# Binding a strand edge and a helical surface on PaaZ

This site on the bifunctional protein PaaZ from Planctomycetia posed two chemical problems at once. An exposed strand edge offered backbone groups that needed hydrogen-bond partners, while the helices beside it presented nonpolar side chains among polar ones. A 64-residue minibinder had to fit both surfaces.

Target sequence: MAESLHYDDLELGDVWESRGRTITETDVVNFGTLTGDTDPLHMDVEFAQTTPFRQRIAHGLLGLSLAAGLASECPRVKTDAFSQISEWSFLKPIYFGDTVRVITEVVDKRDSGRRRGQVTWRRRLVNQRNETVQEGLFDTVVSMSPIALMNRRRAA

Starting binder sequence: SKDYDGFTVDIEITPFPDGTYNKKLNIKFKEAVPYDEILILPFEYEDPDGNLKKAALILPLRRH

The predicted pose of the binder on its target:
């Protein structure tokens, strides 16, 4: 039973870990085609061998897109809006065949009116060797539950 | 940073000793975006060698 969390269900320091996702050549080629980012570092085997990476790597932005997607189910949240990504760092490459997962933590909550709150999430994209390959902050607007709204009116 | 329709992008690029780059990305929306679509955010940035690079971020918002 995967009930979606409201703002009032979240506490600072709450942590979730998503399922893993293996990154394939198909993923990278599709991302390059869709976005138009066909840099040879991602697309050209012969070119990539000449770089410090020695092979093709996934787009950094593909990793960020996967972090957002993997995090959407872990936890499920009554999210109304998205406002920013802050300090997202691309720390290590993602190679074809790597498996990534996202670890999400609540690091800040701010009431923003009577029906919503703002939440800052720290997210880390982690590979199969438990290395953090990307990390940063997401800010979202999350709904309060009907019960929390009734309690706020009673306490006021 | 660069100003696009509805959002701004700031990328900080720092070279590592091995010839690769550390990148920090900031994306801020002028107004918070409803969490009910897939967004494609095209943008450009200049790498440390002065080359203009094109990129896009895909944000899968709201997956039921």
């Amino acid at each position: 039973m995967a009930e979606s969390l409201h703002y009032d269900d979240l506490e600072l320091g709450d942590v979730w870990e998503s399922r893993g996702r293996t990154i394939t050549e198909t993923d990278v080629v599709n991302f390059g085609t869709l976005t138009g980012d066909t840099d040879p570092l991602h697309m050209d085997v012969e070119f990539a061998q000449t770089t410090p990476f020695r092979q093709r790597i996934a787009h950094g932005l593909l990793g960020l897109s996967l972090a957002a997607g993997l995090a959407s189910e872990c936890p499920r949240v009554k999210t109304d809006a998205f406002s920013q990504i802050s300090e997202w760092s691309f720390l290590k490459p993602i190679y074809f065949g790597d498996t990534v997962r996202v670890i999400t933590e609540v690091v800040d909550k701010r009431d923003s009116g009577r029906r919503r709150g703002q939440v800052t999430w720290r997210r880390r994209l982690v590979n199969q060797r438990n290395e953090t390959v990307q990390e940063g902050l997401f800010d979202t607007v999350v709904s309060m539950s009907p019960i929390a709204l009734m309690n706020r009116r009673r306490a006021a | 940073s660069k100003d696009y329709d509805g959002f701004t992008v700031d990328i900080e690029i720092t070279p590592f000793p091995d010839g690769t780059y550390n990148k920090k990305l900031n994306i801020k929306f002028k107004e918070a975006v409803p969490y009910d679509e897939i967004l494609i955010l095209p943008f450009e940035y200049e790498d440390p060698d002065g080359n203009l690079k094109k990129a896009a971020l895909i944000l899968p918002l709201r997956r039921h």

All structures and outcomes were computed, reflecting predicted interface quality without experimental support. Each design was made from, and compared with, the best one so far, called the reference.

## Design 1: Y35L and L59M

Binder Y35, in a loop, lay against target residues T79 through F82, and binder L59, on a strand, touched target F82 and I85. With both replaced, the design came out behind in the prediction. L35 kept the backbone hydrogen bond to target D80 but lost F82, while M59 additionally reached target A68 and F138. Losing the aromatic ring may have outweighed that extra packing, though neither substitution was tested alone.

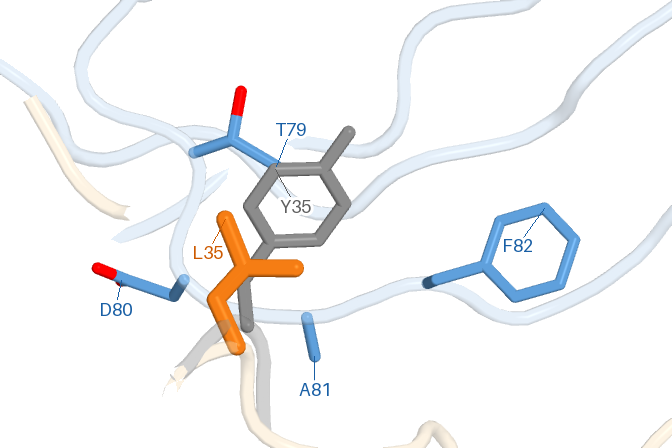
Y35L beside target T79, D80, A81 and F82, with the old side chain gray, the new one orange and target residues blue. Dashes in these pictures mark polar contacts in a single prediction; the text counts only contacts that most of the models share.

## Design 2: K24R, A32L and L57M

Binder K24 formed a salt bridge with target E87, A32 touched target S83, and L57 rested on target L61 and L64. The predicted effect was negative. R24 kept the bridge and hydrogen-bonded to target S89, and L32 added target A81 and V141, but M57 lost target L61. Flexible methionine perhaps fitted the helix less well than branched leucine.

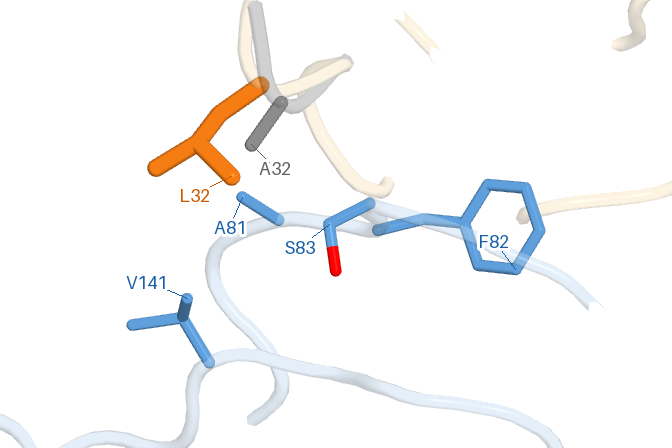
A32L with target A81, F82, S83 and V141.

## Design 3: L57W

Here only binder L57, the partner of target L61 and L64, was replaced. Predicted affinity was lower. Tryptophan hydrogen-bonded to target S65 and reached F82 and I85, yet lost target L61, while binder L59 lost target I85. The bulky ring probably competed with its neighbor for space.

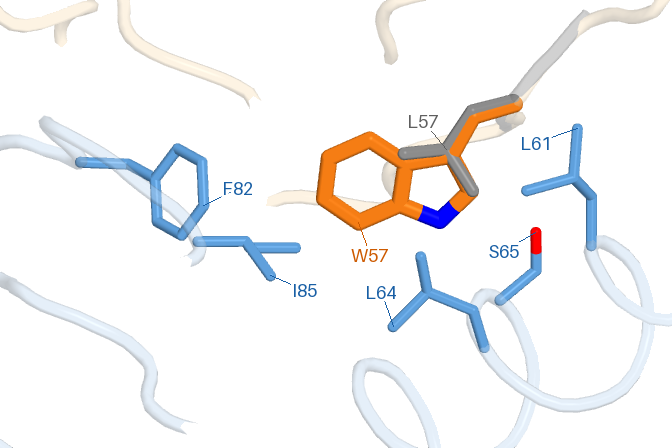
L57W among target L61, L64, S65, F82 and I85.

## Design 4: K24H

Binder K24 touched target S89 as well as pairing with E87. Histidine there came out behind in the prediction. It hydrogen-bonded to target S89 but made no salt bridge, suggesting that a shorter, mostly neutral side chain was a poorer partner for the glutamate.

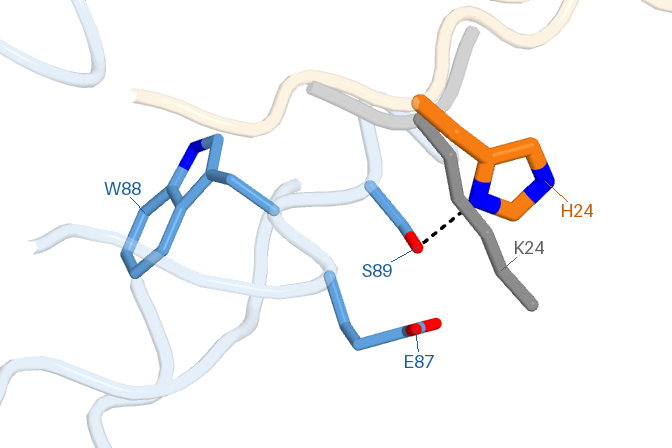
K24H beside target E87, W88 and S89.

## Design 5: L25R and L59M

Binder L25 made backbone hydrogen bonds with target E87 and W88 and leaned on F90, while binder L59 met target F82 and I85. The predicted effect was strongly negative, and no reliable binding arrangement emerged. Since design 1 had still docked with L59M, the likelier cause was arginine bringing a charge into nonpolar surroundings.

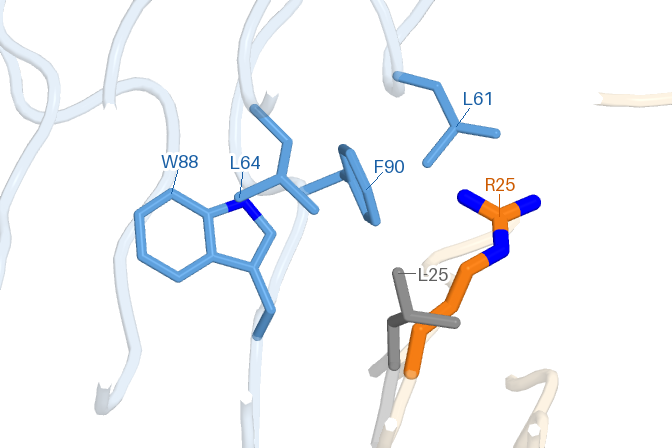
L25R with target L61, L64, W88 and F90.

## Design 6: K24G, I27A and P60N

In the reference, binder K24 paired with target E87, I27 bonded to the backbone of target I85, and P60 touched target A68. The three substitutions lowered predicted affinity. A27 preserved the backbone pairing, but G24 only grazed the target and N60 had no lasting contact. The missing salt bridge and glycine's poor tendency to form strands could both have contributed.

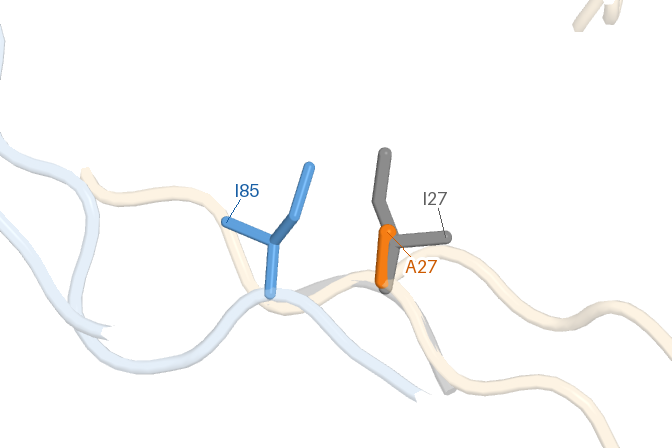
I27A next to target I85.

## Design 7: L59K and R62D

Binder L59 sat against target F82 and I85, whereas the binder's loop residue R62 had no consistent partner. This design came out far behind in the prediction and could not be placed confidently on the target. Burying lysine's charge against nonpolar side chains was a plausible cause, although the charge reversal at position 62 may also have mattered.

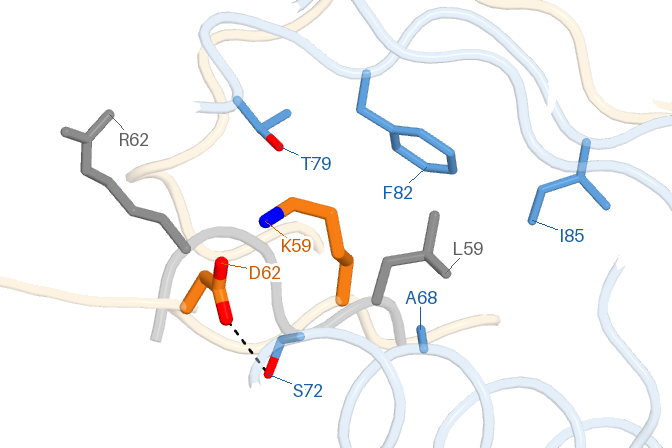
L59K and R62D with target A68, S72, T79, F82 and I85.

## Design 8: I58V

The binder's strand residue I58 contacted target F31, L34 and T35, and its backbone bonded to target S65. Predicted affinity was essentially unchanged, and the reference stayed. Valine lost only target T35, so a slightly smaller branched hydrocarbon apparently sufficed.

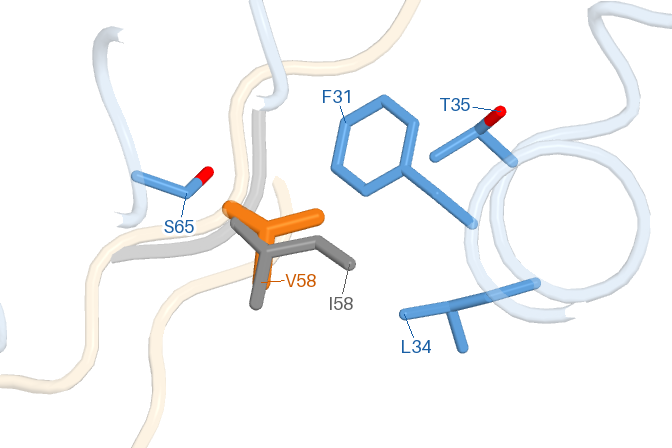
I58V with target F31, L34, T35 and S65.

## Design 9: K23R, F29E and L59H

Binder K23 paired with the backbone of target F90, F29 covered target F82 and S83, and L59 touched target F82 and I85. Predicted affinity was much lower, with no dependable model of the complex. K23R conserved the charge, so the two polar replacements around target F82 seemed the more probable cause.

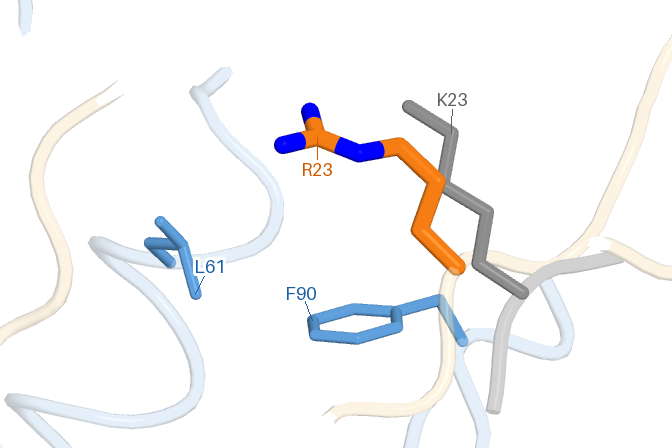
K23R near target L61 and F90, with the variant laid onto the earlier design's pose.

## Design 10: S1L

S1, at the binder's amino terminus, had no stable contact with the target. Leucine came out ahead in the prediction, and this design replaced the starting one as the reference. L1 had no stable contact either. Elsewhere, binder H64 gained a hydrogen bond to target E73, while binder T20 and L59 lost target P52 and I85, respectively. These contacts did not clearly explain the gain.

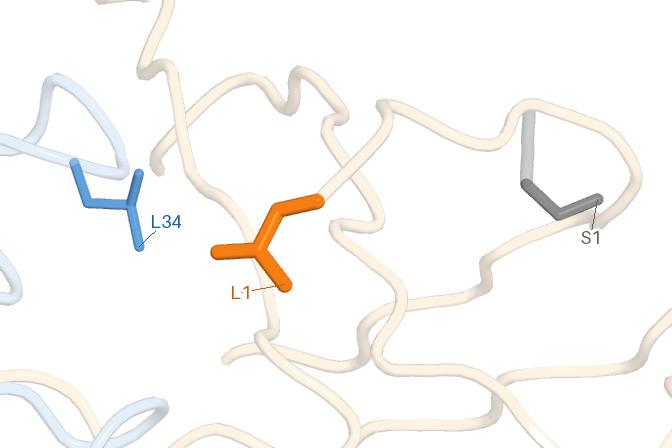
S1L near target L34, with the old binder laid onto the new pose.

## Design 11: K28D

Binder K28, on the pairing strand, lay against target Q84. Aspartate had a negative predicted effect. It added a hydrogen bond to that glutamine, and binder I27 gained packing against target I85, but binder A32 lost target S83. Aspartate's low preference for strands may have cost more than the new bond returned.

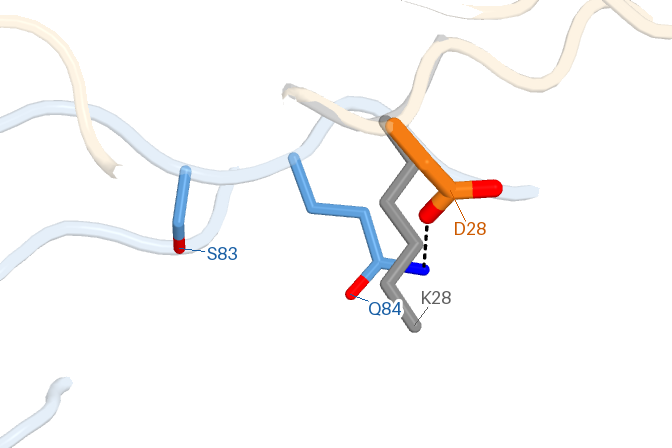
K28D beside target S83 and Q84.

## Design 12: N26Q

Binder N26 hydrogen-bonded to the backbone of target E87. The design came out level in the prediction and was not kept. The longer glutamine traded that bond for contact with target S86, and binder L1 reached target L34, suggesting that the bond was replaceable.

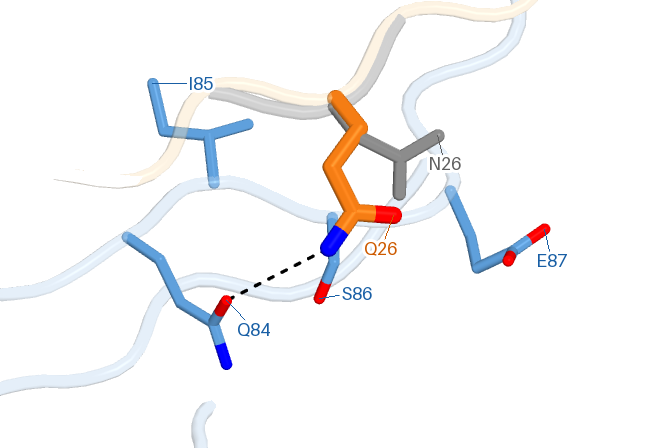
N26Q along target Q84, I85, S86 and E87.

## Design 13: K53Q and R62K

Binder K53, on a strand, formed a salt bridge with target D39, while binder R62 had no regular partner. Predicted affinity was higher, and both substitutions joined the reference. Neither new side chain held a steady contact, although binder L1 now touched target L34. Exposed salt bridges often contribute little because water competes for both charges, which might explain why the loss was tolerated, but the source of the gain remained unclear.

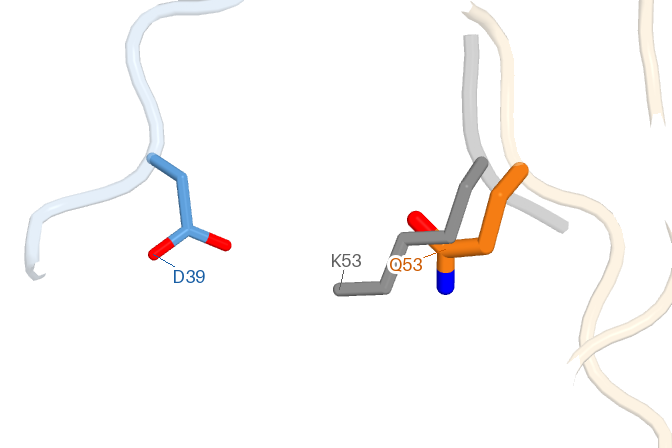
K53Q with target D39.

## Design 14: I40L, I58T and L61F

Binder I40 touched target L34, I58 covered target F31, L34 and T35, and the binder's own L61 met target F82. Together the substitutions came out far behind in the prediction. L40 only brushed the helix, and T58 gained a hydrogen bond to target S65 but lost F31 and T35. F61 added target A68 and F138, while binder P60 lost target A68. Poorer coverage of the helix around target L34 was one likely cost.

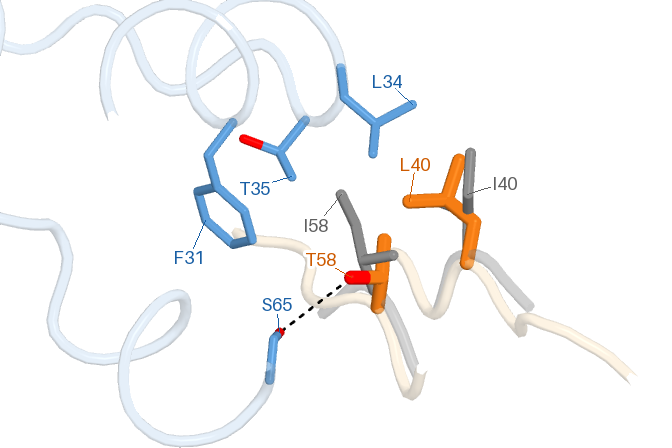
I58T and I40L with target F31, L34, T35 and S65.

## Design 15: K23E and A32L

Binder K23 bonded through its backbone to target F90, and binder A32 touched target S83. The predicted effect was large and negative. E23 kept its bond, L32 again reached target A81 and V141, and binder K62 gained a salt bridge with target E73. However, binder F29 lost packing against target S83, and binder L57 against target S65. Leucine may have shifted the fit, or the added negative charge may have been unfavorable.

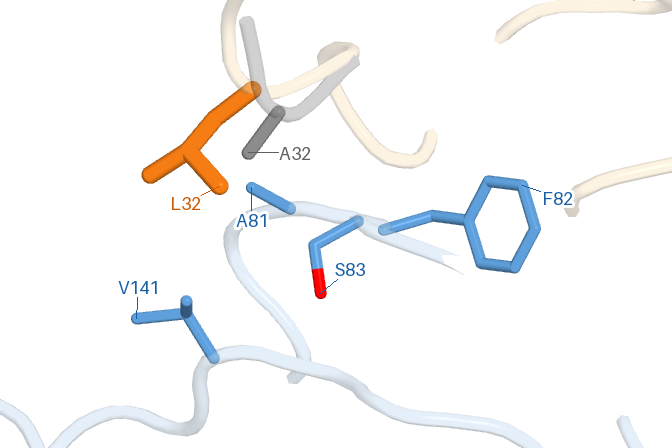
A32L among target A81, F82, S83 and V141.

## Design 16: L25F, I27R and Y35F

Binder L25 rested on target F90, I27 on target I85, and Y35 on target T79, A81 and F82. Predicted affinity was far lower, and the modelling found no convincing placement. Extra bulk and a charge on the pairing strand's nonpolar face probably disrupted the fit, though the three effects could not be separated.

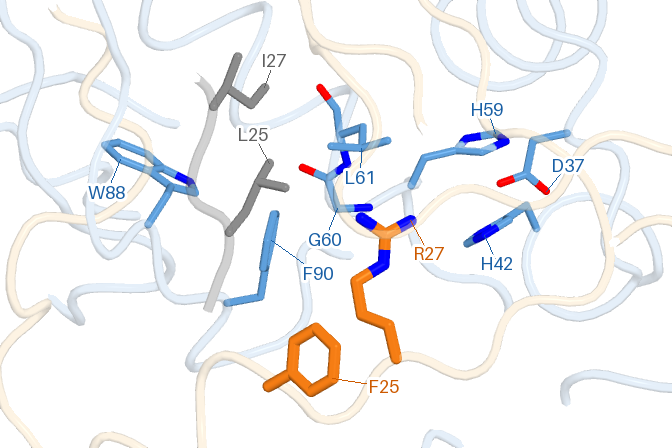
L25F and I27R near target D37, L61, W88 and F90, with the variant laid onto the earlier design's pose.

## Design 17: Y35D and I58F

Besides its packing, binder Y35 made a backbone bond with target D80, while binder I58 fitted against target F31, L34 and T35. The prediction put this design far behind. D35 retained only target T79, and F58 lost target F31 and T35. Aspartate may have been repelled by target D80, and phenylalanine may have been too bulky for a spot that accepted valine.

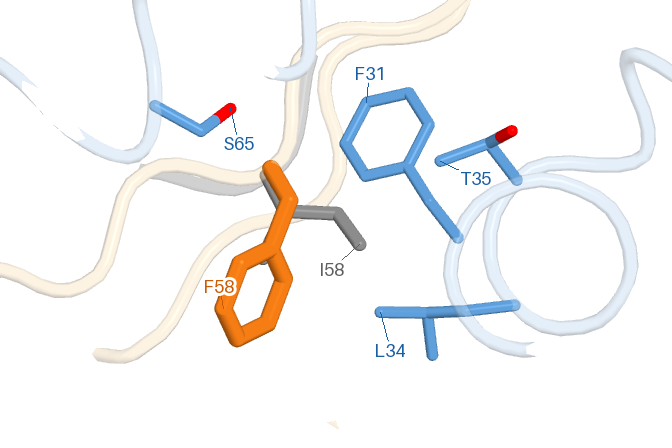
I58F with target F31, L34, T35 and S65.

## Design 18: A32H, A55K and P60S

The binder's loop residues A32 and P60 touched target S83 and A68, respectively, and its strand residue A55 scarcely reached target L61. The predicted effect was positive, and all three substitutions were kept. H32 hydrogen-bonded to the backbone of target D80, K55 formed a salt bridge with target D37 and lay along target L61, and S60 just grazed target G69.

Lysine's hydrocarbon stem and charged tip plausibly suited this mixed surface, but no substitution could be credited alone. The gain came even though binder V33 lost its backbone bond to target F82 and binder Y35 left target T79 and F82.

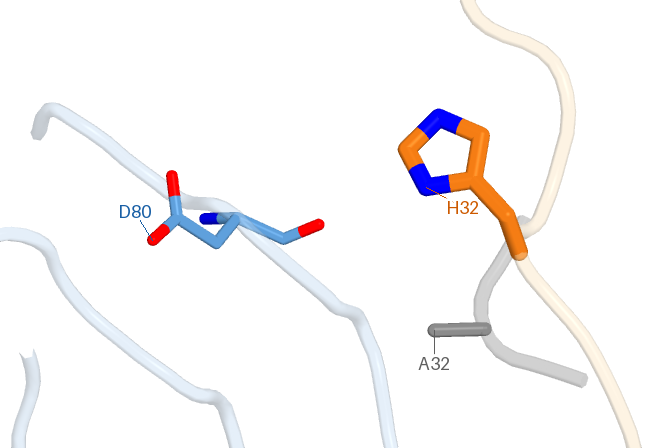
A32H with target D80, with the old binder laid onto the new pose.

## What the predictions favored

Design 18 was the best overall, far ahead of the start in the prediction, and carried S1L, A32H, K53Q, A55K, P60S and R62K.

Final binder sequence: LKDYDGFTVDIEITPFPDGTYNKKLNIKFKEHVPYDEILILPFEYEDPDGNLQKKALILSLKRH

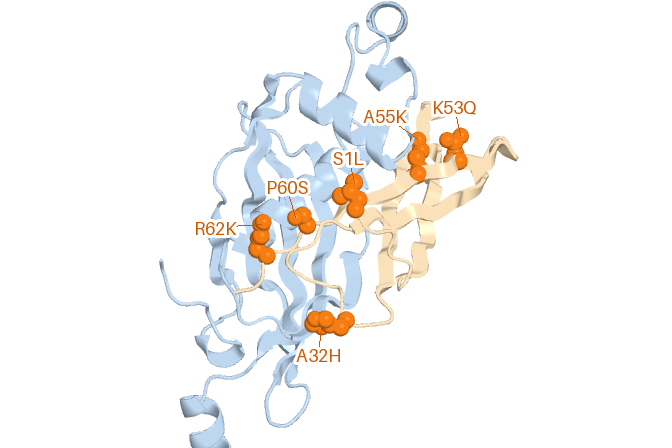
The final complex, with the target pale blue, the binder pale orange and side chains that differ from the start as orange spheres.

The predictions favored a binder strand whose positions 25, 27 and 29 paired with the target backbone between S83 and W88 and laid nonpolar side chains on target F90, I85 and F82. On that strand's other face, lysine was preferred to histidine at 24 and to aspartate at 28, while 26 accepted either amide.

Against the helices, they favored medium-sized aliphatic residues in the binder: leucine at 57, and isoleucine or valine at 58. Leucine at position 1 helped for unclear reasons. The best design also placed binder K55 against target D37 and binder H32 against the backbone of target D80.

The main thing to avoid was charge or polarity at the nonpolar binder positions 25, 27, 29, 58 and 59, since every such design fell far behind in the prediction, though always with other substitutions present. Designs with large aromatic rings at 57 or 58, or leucine at 32, also fared poorly. Keeping the nonpolar core well fitted appeared to matter more than adding contacts.